# Substitutions in a minibinder against a thioesterase

Thioesterase target: MADHFQVRIAVRGYELDVQGHVNQAVYLQYGEHARWQCFQAAGVTPEVLVAAGCGPVVLETTIRYLKELRSGDEVDVDCRFFWGDGKTFRVEQDYTRVDGTPVAVVTGVAGLMDRQSRRLVPRAAERLREMSSDPSVLGL

Starting binder: DKIFISEYYDKDYDILIQKFSILKYGDYGYLYEVDYKKDGIKMTALYYFYDENITMSFEEVKQKILNS

Predicted structure:
């Protein structure tokens, strides 16, 4: 396995446009799926988040579309987090077809939203480390 | 039900903004979606606001794209 988190996703027929290519919005859904899988692998589950009274929110996402994906393709989507000591953190995700071809790159900015105040938690990394059973999966 | 910009080209940065949309997001916020090309590469940028009183003008969005 790679030395950082990734998931393999098989292209589904209903994800294709009229030209037989994966719809651009679906690339973002793959990224979201991979990020959620990474959080769960780190023990940051829905139950843990509810108990902590917060949840992750995306603030910004940028995607570069490098290559098309078609029916029968499989893509590996990784998930790398970059932490500071503030309320936001960055994420980078490389989408790689299983033959090694880069097909997309996602970069993003996210935070944790307190469910009651509806404001960002001041030190997201610290809060996530406290609730995670395996923080090293998130790079914490 | 939002603003579309058909095309905006900035030749100094080789950026072509092809679509700019503002969408209602959840009960209280907005999603700004920008489809563009930069150096020949197709791009989408998404900016999420979770407060209906927090917005960006097109010029602010353009600056974020140019600075990225």
């Amino acid at each position: 396995m790679a030395d950082h988190f990734q998931v393999r996703i098989a292209v589904r027929g209903y994800e294709l446009d009229v030209q037989g290519h994966v719809n651009q919005a679906v690339y973002l859904q793959y990224g979201e799926h991979a990020r959620w899988q990474c959080f769960q692998a780190a023990g940051v589950t829905p139950e843990v988040l509810v108990a902590a009274g917060c949840g992750p929110v995306v603030l910004e996402t940028t995607i570069r579309y490098l290559k098309e994906l078609r029916s029968g393709d499989e893509v590996d989507v990784d998930c790398r987090f970059f932490w500071g000591d503030g309320k936001t953190f960055r994420v980078e995700q490389d989408y790689t077809r299983v033959d090694g071809t880069p097909v997309a790159v996602v970069t993003g900015v996210a935070g944790l939203m307190d469910r009651q105040s509806r404001r960002l938690v001041p030190r997201a990394a610290e809060r996530l480390r406290e609730m995670s059973s395996d923080p090293s999966v998130l790079g914490l | 039900d939002k603003i579309f910009i058909s095309e905006y080209y900035d030749k100094d940065y080789d950026i072509l903004i092809q679509k700019f949309s503002i969408l209602k997001y959840g009960d209280y916020g907005y999603l700004y979606e920008v489809d563009y090309k930069k150096d020949g590469i197709k791009m989408t940028a998404l900016y999420y606001f979770y407060d209906e009183n927090i917005t960006m003008s097109f010029e602010e969005v353009k600056q974020k794209i140019l600075n990225s």

The structures and binding effects described here, however plausible, were computed and not measured.

## Round 1: Tyr47 to His

Histidine replaced Tyr47, which lay in the binder's fourth strand against target Glu60. The substitution was predicted to destabilize the complex severely, leaving no reliable binding pose. That contact alone did not explain so large an effect. The starting design remained the template, the best design so far and the basis for the next variant.

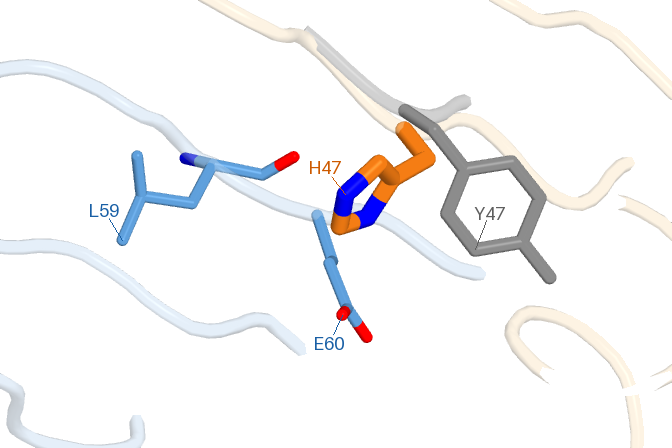
Tyr47 to His overlaid on the template's pose, with the old side chain in gray, the new one in orange, and target Leu59 and Glu60 in blue. These views use one predicted model apiece and draw its polar contacts as dashes; the text goes by what most predictions agree on, which may be fewer bonds.

## Round 2: Leu46 to Glu and Tyr50 to Gln

Binder Leu46, in the fourth strand, became glutamate, and Tyr50, in the following loop, became glutamine. The leucine had touched target Leu28 and Thr61, pairing with the Thr61 backbone. The tyrosine had covered target Val57, Val58, Leu59 and Met113 and hydrogen-bonded to the Val58 backbone.

A large destabilization was predicted, and the pair was dropped. The binder could not be placed with confidence. Both substitutions removed hydrophobic surface, so either could have been responsible.

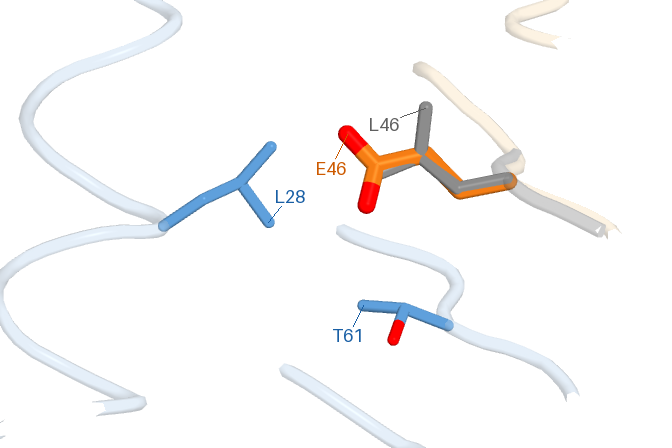
Leu46 to Glu on the template's pose, beside target Leu28 and Thr61.

## Round 3: Leu46 to Lys

Lysine alone took the place of binder Leu46, next to target Leu28 and Thr61. This was predicted to destabilize the complex greatly, and no dependable pose emerged. The charged amine probably suited the nonpolar contact poorly, since shielding a charge from water is costly. The template kept leucine.

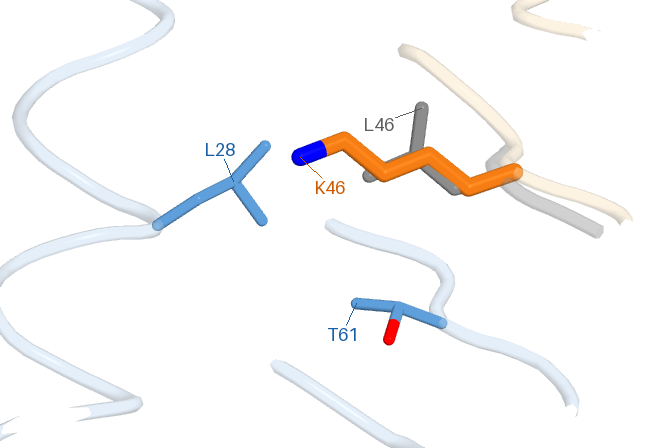
Lys46 in place of Leu, overlaid on the template's pose near target Leu28 and Thr61.

## Round 4: Leu46 to Arg

Binder Leu46 was next changed to arginine, again altering the side chain that met target Leu28 and Thr61. Predicted stability fell steeply, and the variant, which had no clear pose, was set aside. Arginine's longer reach apparently could not replace the fit of a compact, branched hydrocarbon.

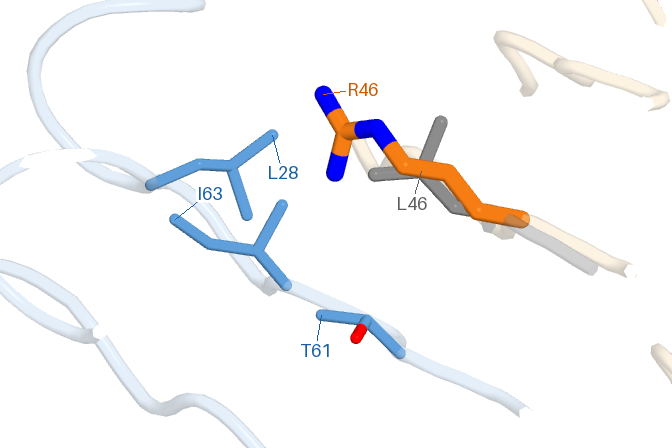
Leu46 to Arg on the template's pose, with target Leu28, Thr61 and Ile63.

## Round 5: Met43 to Glu and Tyr48 to Val

In the binder's fourth strand, Met43 became glutamate and Tyr48 became valine. The methionine had rested on target Arg64, while the tyrosine had contacted target Val58 and Leu59 and paired with the Leu59 backbone.

Together the substitutions were predicted to destabilize the complex strongly, and neither was kept. Glutamate can pair with arginine, but there was no trustworthy pose to support such a bridge. Packing may have suffered at either position.

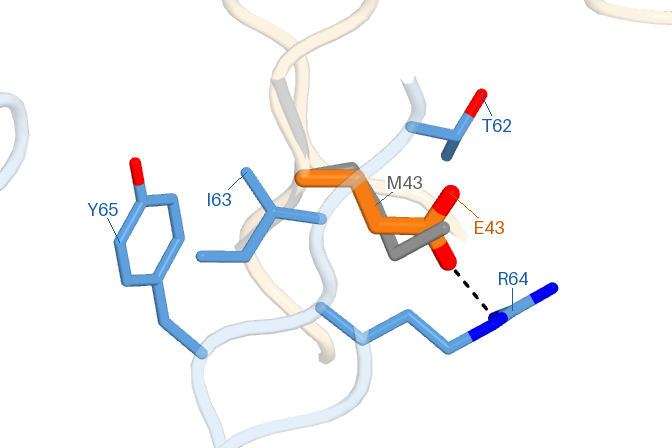
Met43 to Glu, with target Thr62, Ile63, Arg64 and Tyr65.

## Round 6: Met43 to Tyr and Tyr47 to Phe

Tyrosine replaced binder Met43 beside target Arg64, and phenylalanine replaced binder Tyr47 beside target Glu60. The modelled complex was far less stable, so the template stood. With the pose uncertain, the effect of a bulkier ring at position 43 could not be separated from that of the missing hydroxyl at 47.

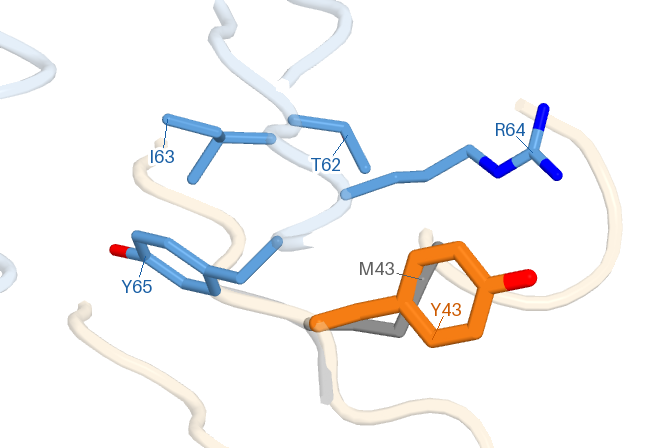
Met43 to Tyr on the template's pose, alongside target Thr62 through Tyr65.

## Round 7: Tyr36 to Phe

Tyr36, in the binder's third strand, only grazed target Thr62, and changing it to phenylalanine removed just a hydroxyl. The prediction was a sharp destabilization with no settled pose, and tyrosine was retained. So faint a target contact offered no explanation.

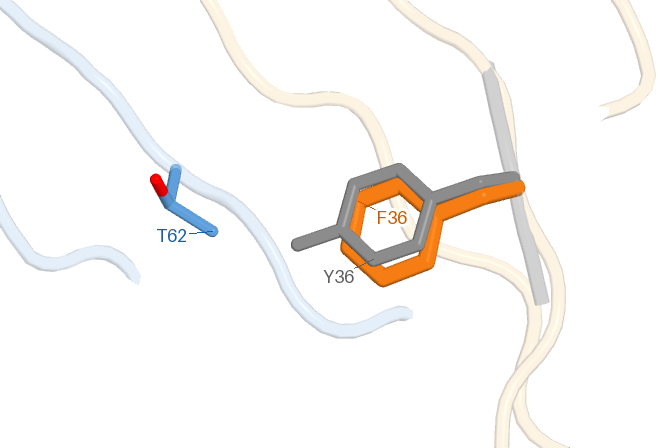
Tyr36 to Phe overlaid on the template's pose, near target Thr62.

## Round 8: Leu46 to Glu

Glutamate replaced binder Leu46 against target Leu28 and Thr61, this time with Tyr50 intact. It was predicted to destabilize the complex heavily, gave no reliable pose and was discarded. This substitution was therefore sufficient for a loss like that of round 2. Charges of both signs had now fared badly, suggesting a need for hydrophobic packing here.

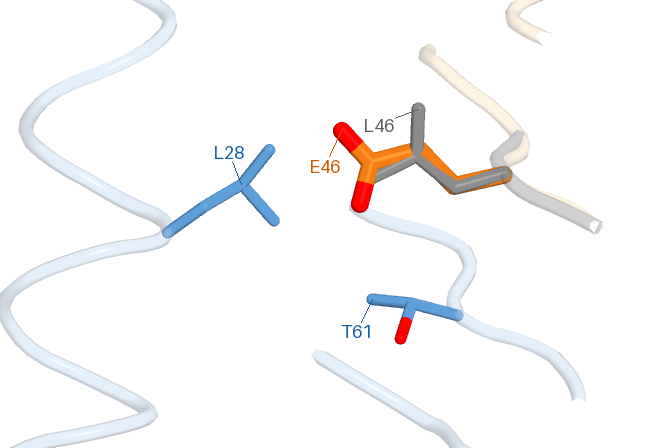
The single Leu46 to Glu substitution on the template's pose, with target Leu28 and Thr61.

## Round 9: Ala45 to Arg

Arginine replaced Ala45, a fourth-strand binder residue that scarcely reached target Thr61 and Thr62. The substitution was predicted to stabilize the complex, and the variant became the template.

Arg45 lay across target Glu60 and Thr62, forming a salt bridge with the first and a hydrogen bond with the second. These gains apparently outweighed losses nearby: binder Lys64 gave up its own bridge to Glu60, and binder Thr44 lost its packing on target Ile63 and its hydrogen bond to target Tyr65. Neighboring side chains in a strand point in opposite directions, which probably explains why arginine suited position 45 but not 46.

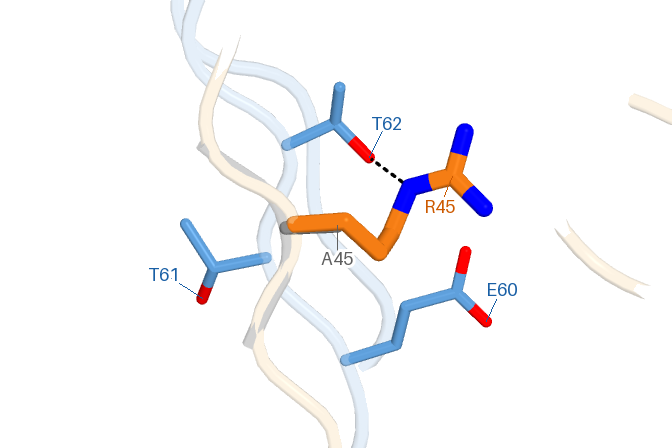
Ala45 to Arg, with target Glu60, Thr61 and Thr62.

## Round 10: Tyr28 to Pro

Binder Tyr28, in the third strand, barely brushed target Arg118 in this template and was changed to proline. A more stable complex was predicted, and Pro28 was carried forward.

Proline made no lasting contact with the target. However, binder Lys24 gained packing on target Val57 and a backbone hydrogen bond to Arg118, and binder Tyr25 settled against target Gly55. The benefit was probably indirect, with proline's restricted backbone positioning the adjacent loop.

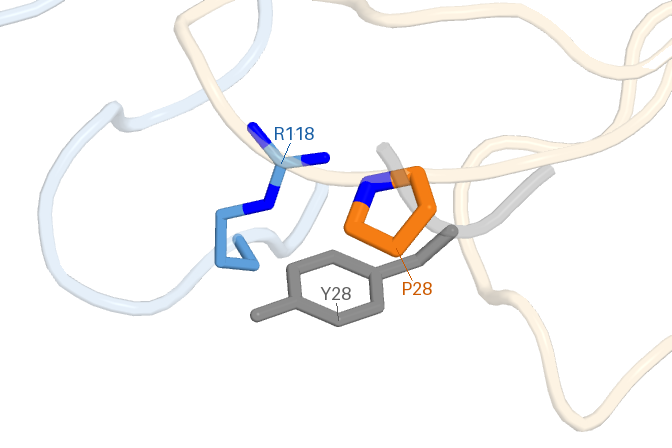
Tyr28 to Pro, near target Arg118.

## Round 11: Tyr47 to Val

Valine replaced binder Tyr47, which leaned on target Glu60. Predicted stability hardly changed, and the template kept tyrosine.

Valine only skimmed target Leu59 and Glu60. Elsewhere, gains and losses may have balanced: for example, binder Lys64 recovered its bridge to Glu60 while Arg45 stopped packing there. In this template, position 47 did not appear to need a ring.

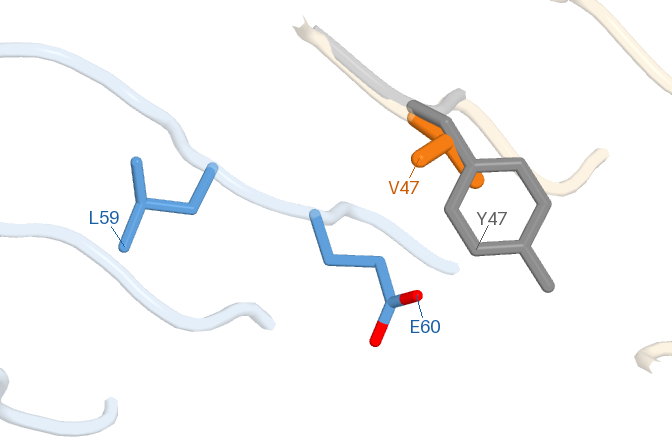
Tyr47 to Val, beside target Leu59 and Glu60.

## Round 12: Thr44 to Val and Arg45 to Lys

Binder Thr44 became valine and Arg45 became lysine. In the current template, the threonine paired with the backbone of target Ile63, touched Ile63 and Tyr65, and again hydrogen-bonded to Tyr65. The arginine engaged target Glu60 and Thr62.

The pair was predicted neither to stabilize nor to destabilize the complex and was not adopted. Valine kept the backbone pairing and packing without the side-chain hydrogen bond, lysine reproduced arginine's contacts, and binder Asp35 gained a hydrogen bond to target Gln24. Preserving shape at 44 and charge at 45 seemed sufficient.

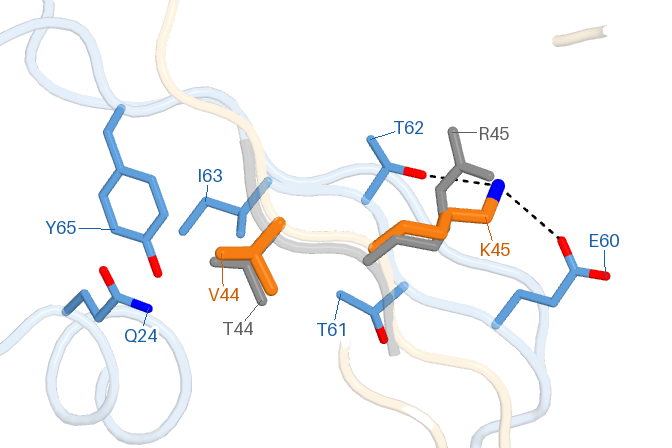
Thr44 to Val and Arg45 to Lys, with target Gln24, Glu60, Thr62, Ile63 and Tyr65.

## Round 13: Tyr25 to Asn and Asp27 to Phe

Asparagine replaced binder loop residue Tyr25, which had touched target Gly55 and Arg115 and hydrogen-bonded to the Pro56 backbone. Phenylalanine replaced third-strand Asp27, the salt-bridge partner of target Arg118.

The computed complex was about as stable as before, leaving the template unchanged. Asn25 kept the Pro56 bond and added a backbone hydrogen bond to Arg115, while Phe27 spread over target Gly55, Val57, Met113, Arg115 and Arg118. Binder Lys24 exchanged its Val57 and Arg118 contacts for a salt bridge with target Glu32. The new ring may simply have made up for what was lost.

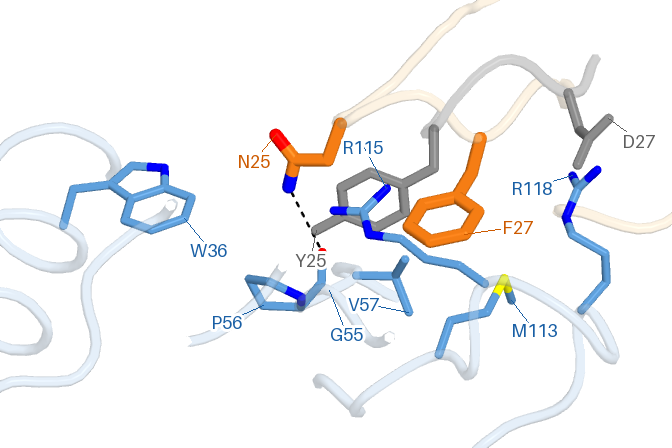
Tyr25 to Asn and Asp27 to Phe, with the old binder overlaid on the new pose near target Gly55, Pro56, Val57, Met113, Arg115 and Arg118.

## Round 14: Tyr47 to Phe

Binder Tyr47, against target Glu60, was changed to phenylalanine alone. The predicted effect was neutral, and tyrosine stayed. The ring still met Glu60, although binder Arg45 lost its packing there, so the hydroxyl seemed dispensable. This pointed toward Met43 to Tyr as the problem in round 6, though the different templates prevented a firm conclusion.

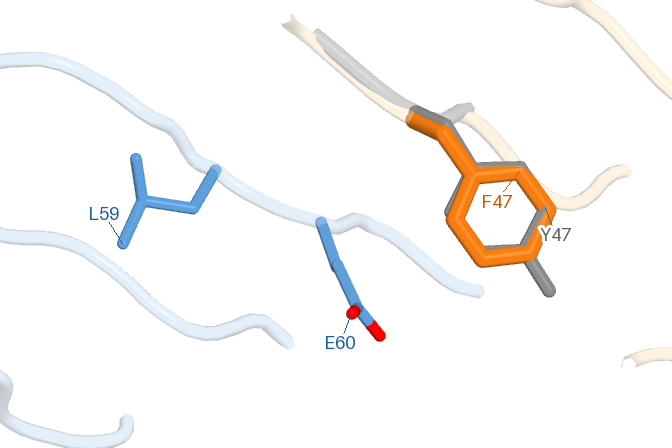
Tyr47 to Phe, beside target Leu59 and Glu60.

## Round 15: Asp27 to Asn and Asp35 to Arg

In the binder's third strand, Asp27, salt-bridged to target Arg118, became asparagine, and Asp35, just within reach of target Gln24, became arginine. The combination was predicted to stabilize the complex and became the new template.

Asn27 lay against Arg118 and hydrogen-bonded to it, and Arg35 hydrogen-bonded to Gln24. Binder Tyr25 extended its packing to target Val57 and Met113, whereas binder Lys24 and Tyr50 lost backbone hydrogen bonds to Arg118, and binder Lys42 lost its bond to Gln24. The new bonds and broader packing may have supplied the gain, but neither substitution could be credited alone.

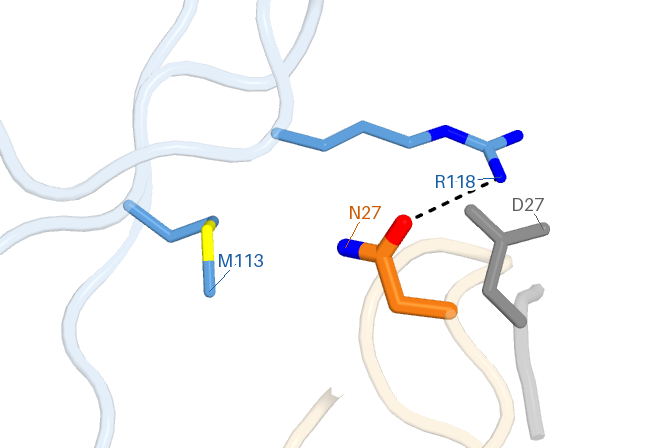
Asp27 to Asn, with target Met113 and Arg118.

## Round 16: Arg45 to Lys

Lysine replaced binder Arg45, which now touched target Glu60 and Thr62 and hydrogen-bonded to the latter. No appreciable change in stability was predicted, so arginine remained. Lysine formed a salt bridge with Glu60 and preserved the Thr62 contacts, suggesting that either long, basic side chain could serve.

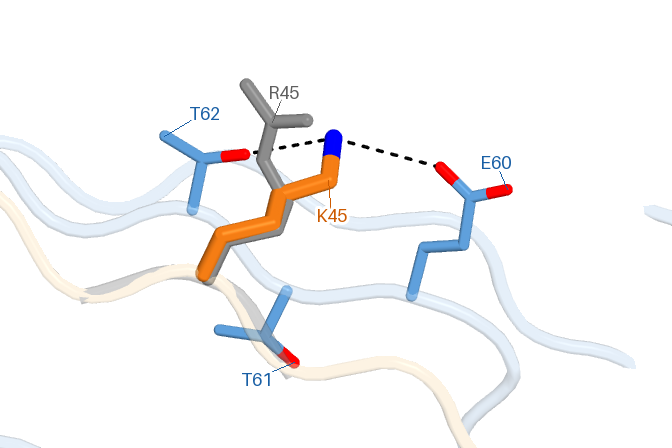
Arg45 to Lys, with target Glu60, Thr61 and Thr62.

## Round 17: Thr44 to Ile

Binder Thr44, lying against target Ile63 and Tyr65 and hydrogen-bonded to Tyr65, became isoleucine. The complex was predicted to be about equally stable, and the template was retained. Like valine, isoleucine kept the packing and the backbone pairing with Ile63, so the threonine hydroxyl probably added little.

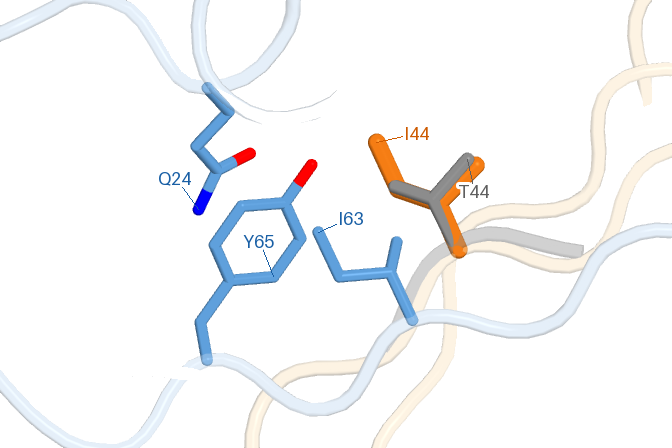
Thr44 to Ile, near target Gln24, Ile63 and Tyr65.

## Round 18: Arg35 to Thr and Leu46 to Arg

Threonine replaced binder Arg35, which had hydrogen-bonded to target Gln24, and arginine replaced binder Leu46, against target Leu28 and Thr61. The pair was predicted to destabilize the complex severely, yielded no credible pose and was rejected. Round 4 made Arg46 the likelier cause, although Thr35 was never examined alone.

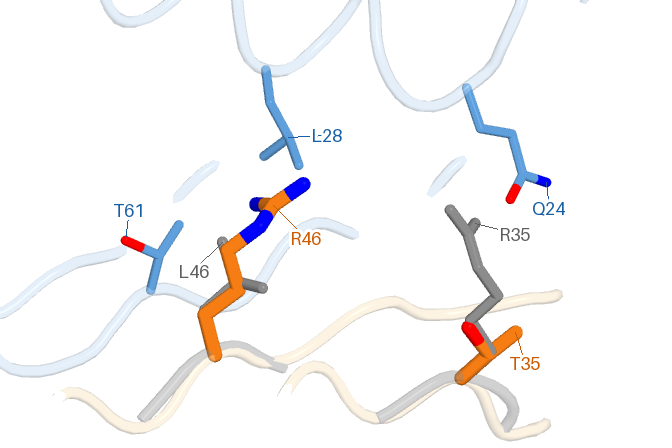
Arg35 to Thr and Leu46 to Arg on the template's pose, with target Gln24, Leu28 and Thr61.

## The resulting design

The template from round 15 ranked best overall. It carried Ala45 to Arg, Tyr28 to Pro, Asp27 to Asn and Asp35 to Arg, which together were predicted to stabilize the complex greatly relative to the start.

Final binder: DKIFISEYYDKDYDILIQKFSILKYGNPGYLYEVRYKKDGIKMTRLYYFYDENITMSFEEVKQKILNS

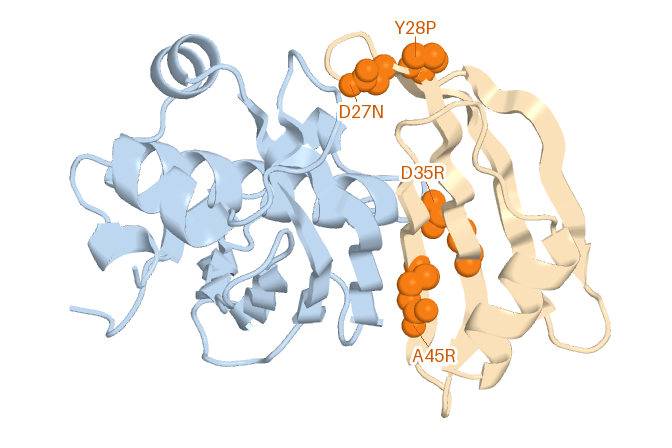
The final complex, with the target in pale blue, the binder in pale orange and the substituted side chains as orange spheres.

## What this target wants from a binder

The predictions favored a binder strand paired with a target strand, with binder positions 42, 44, 46 and 48 making backbone hydrogen bonds to target Tyr65, Ile63, Thr61 and Leu59. Along it, they favored hydrophobic leucine at 46 and arginine or lysine at 45, facing target Glu60 and Thr62. In the later templates, position 44 accepted any of the beta-branched residues, and 47 accepted tyrosine, phenylalanine or valine.

Binder tyrosines 25, 48 and 50 covered the largely nonpolar patch formed by target Gly55 through Leu59 and Met113. The models also preferred proline at binder position 28, and Asn27 together with Arg35 as hydrogen-bond partners for target Arg118 and Gln24.

The clearest thing to avoid was a charge at binder position 46. In the starting binder, the predictions also disfavored His47, Phe36, Glu43 combined with Val48, and Tyr43 combined with Phe47.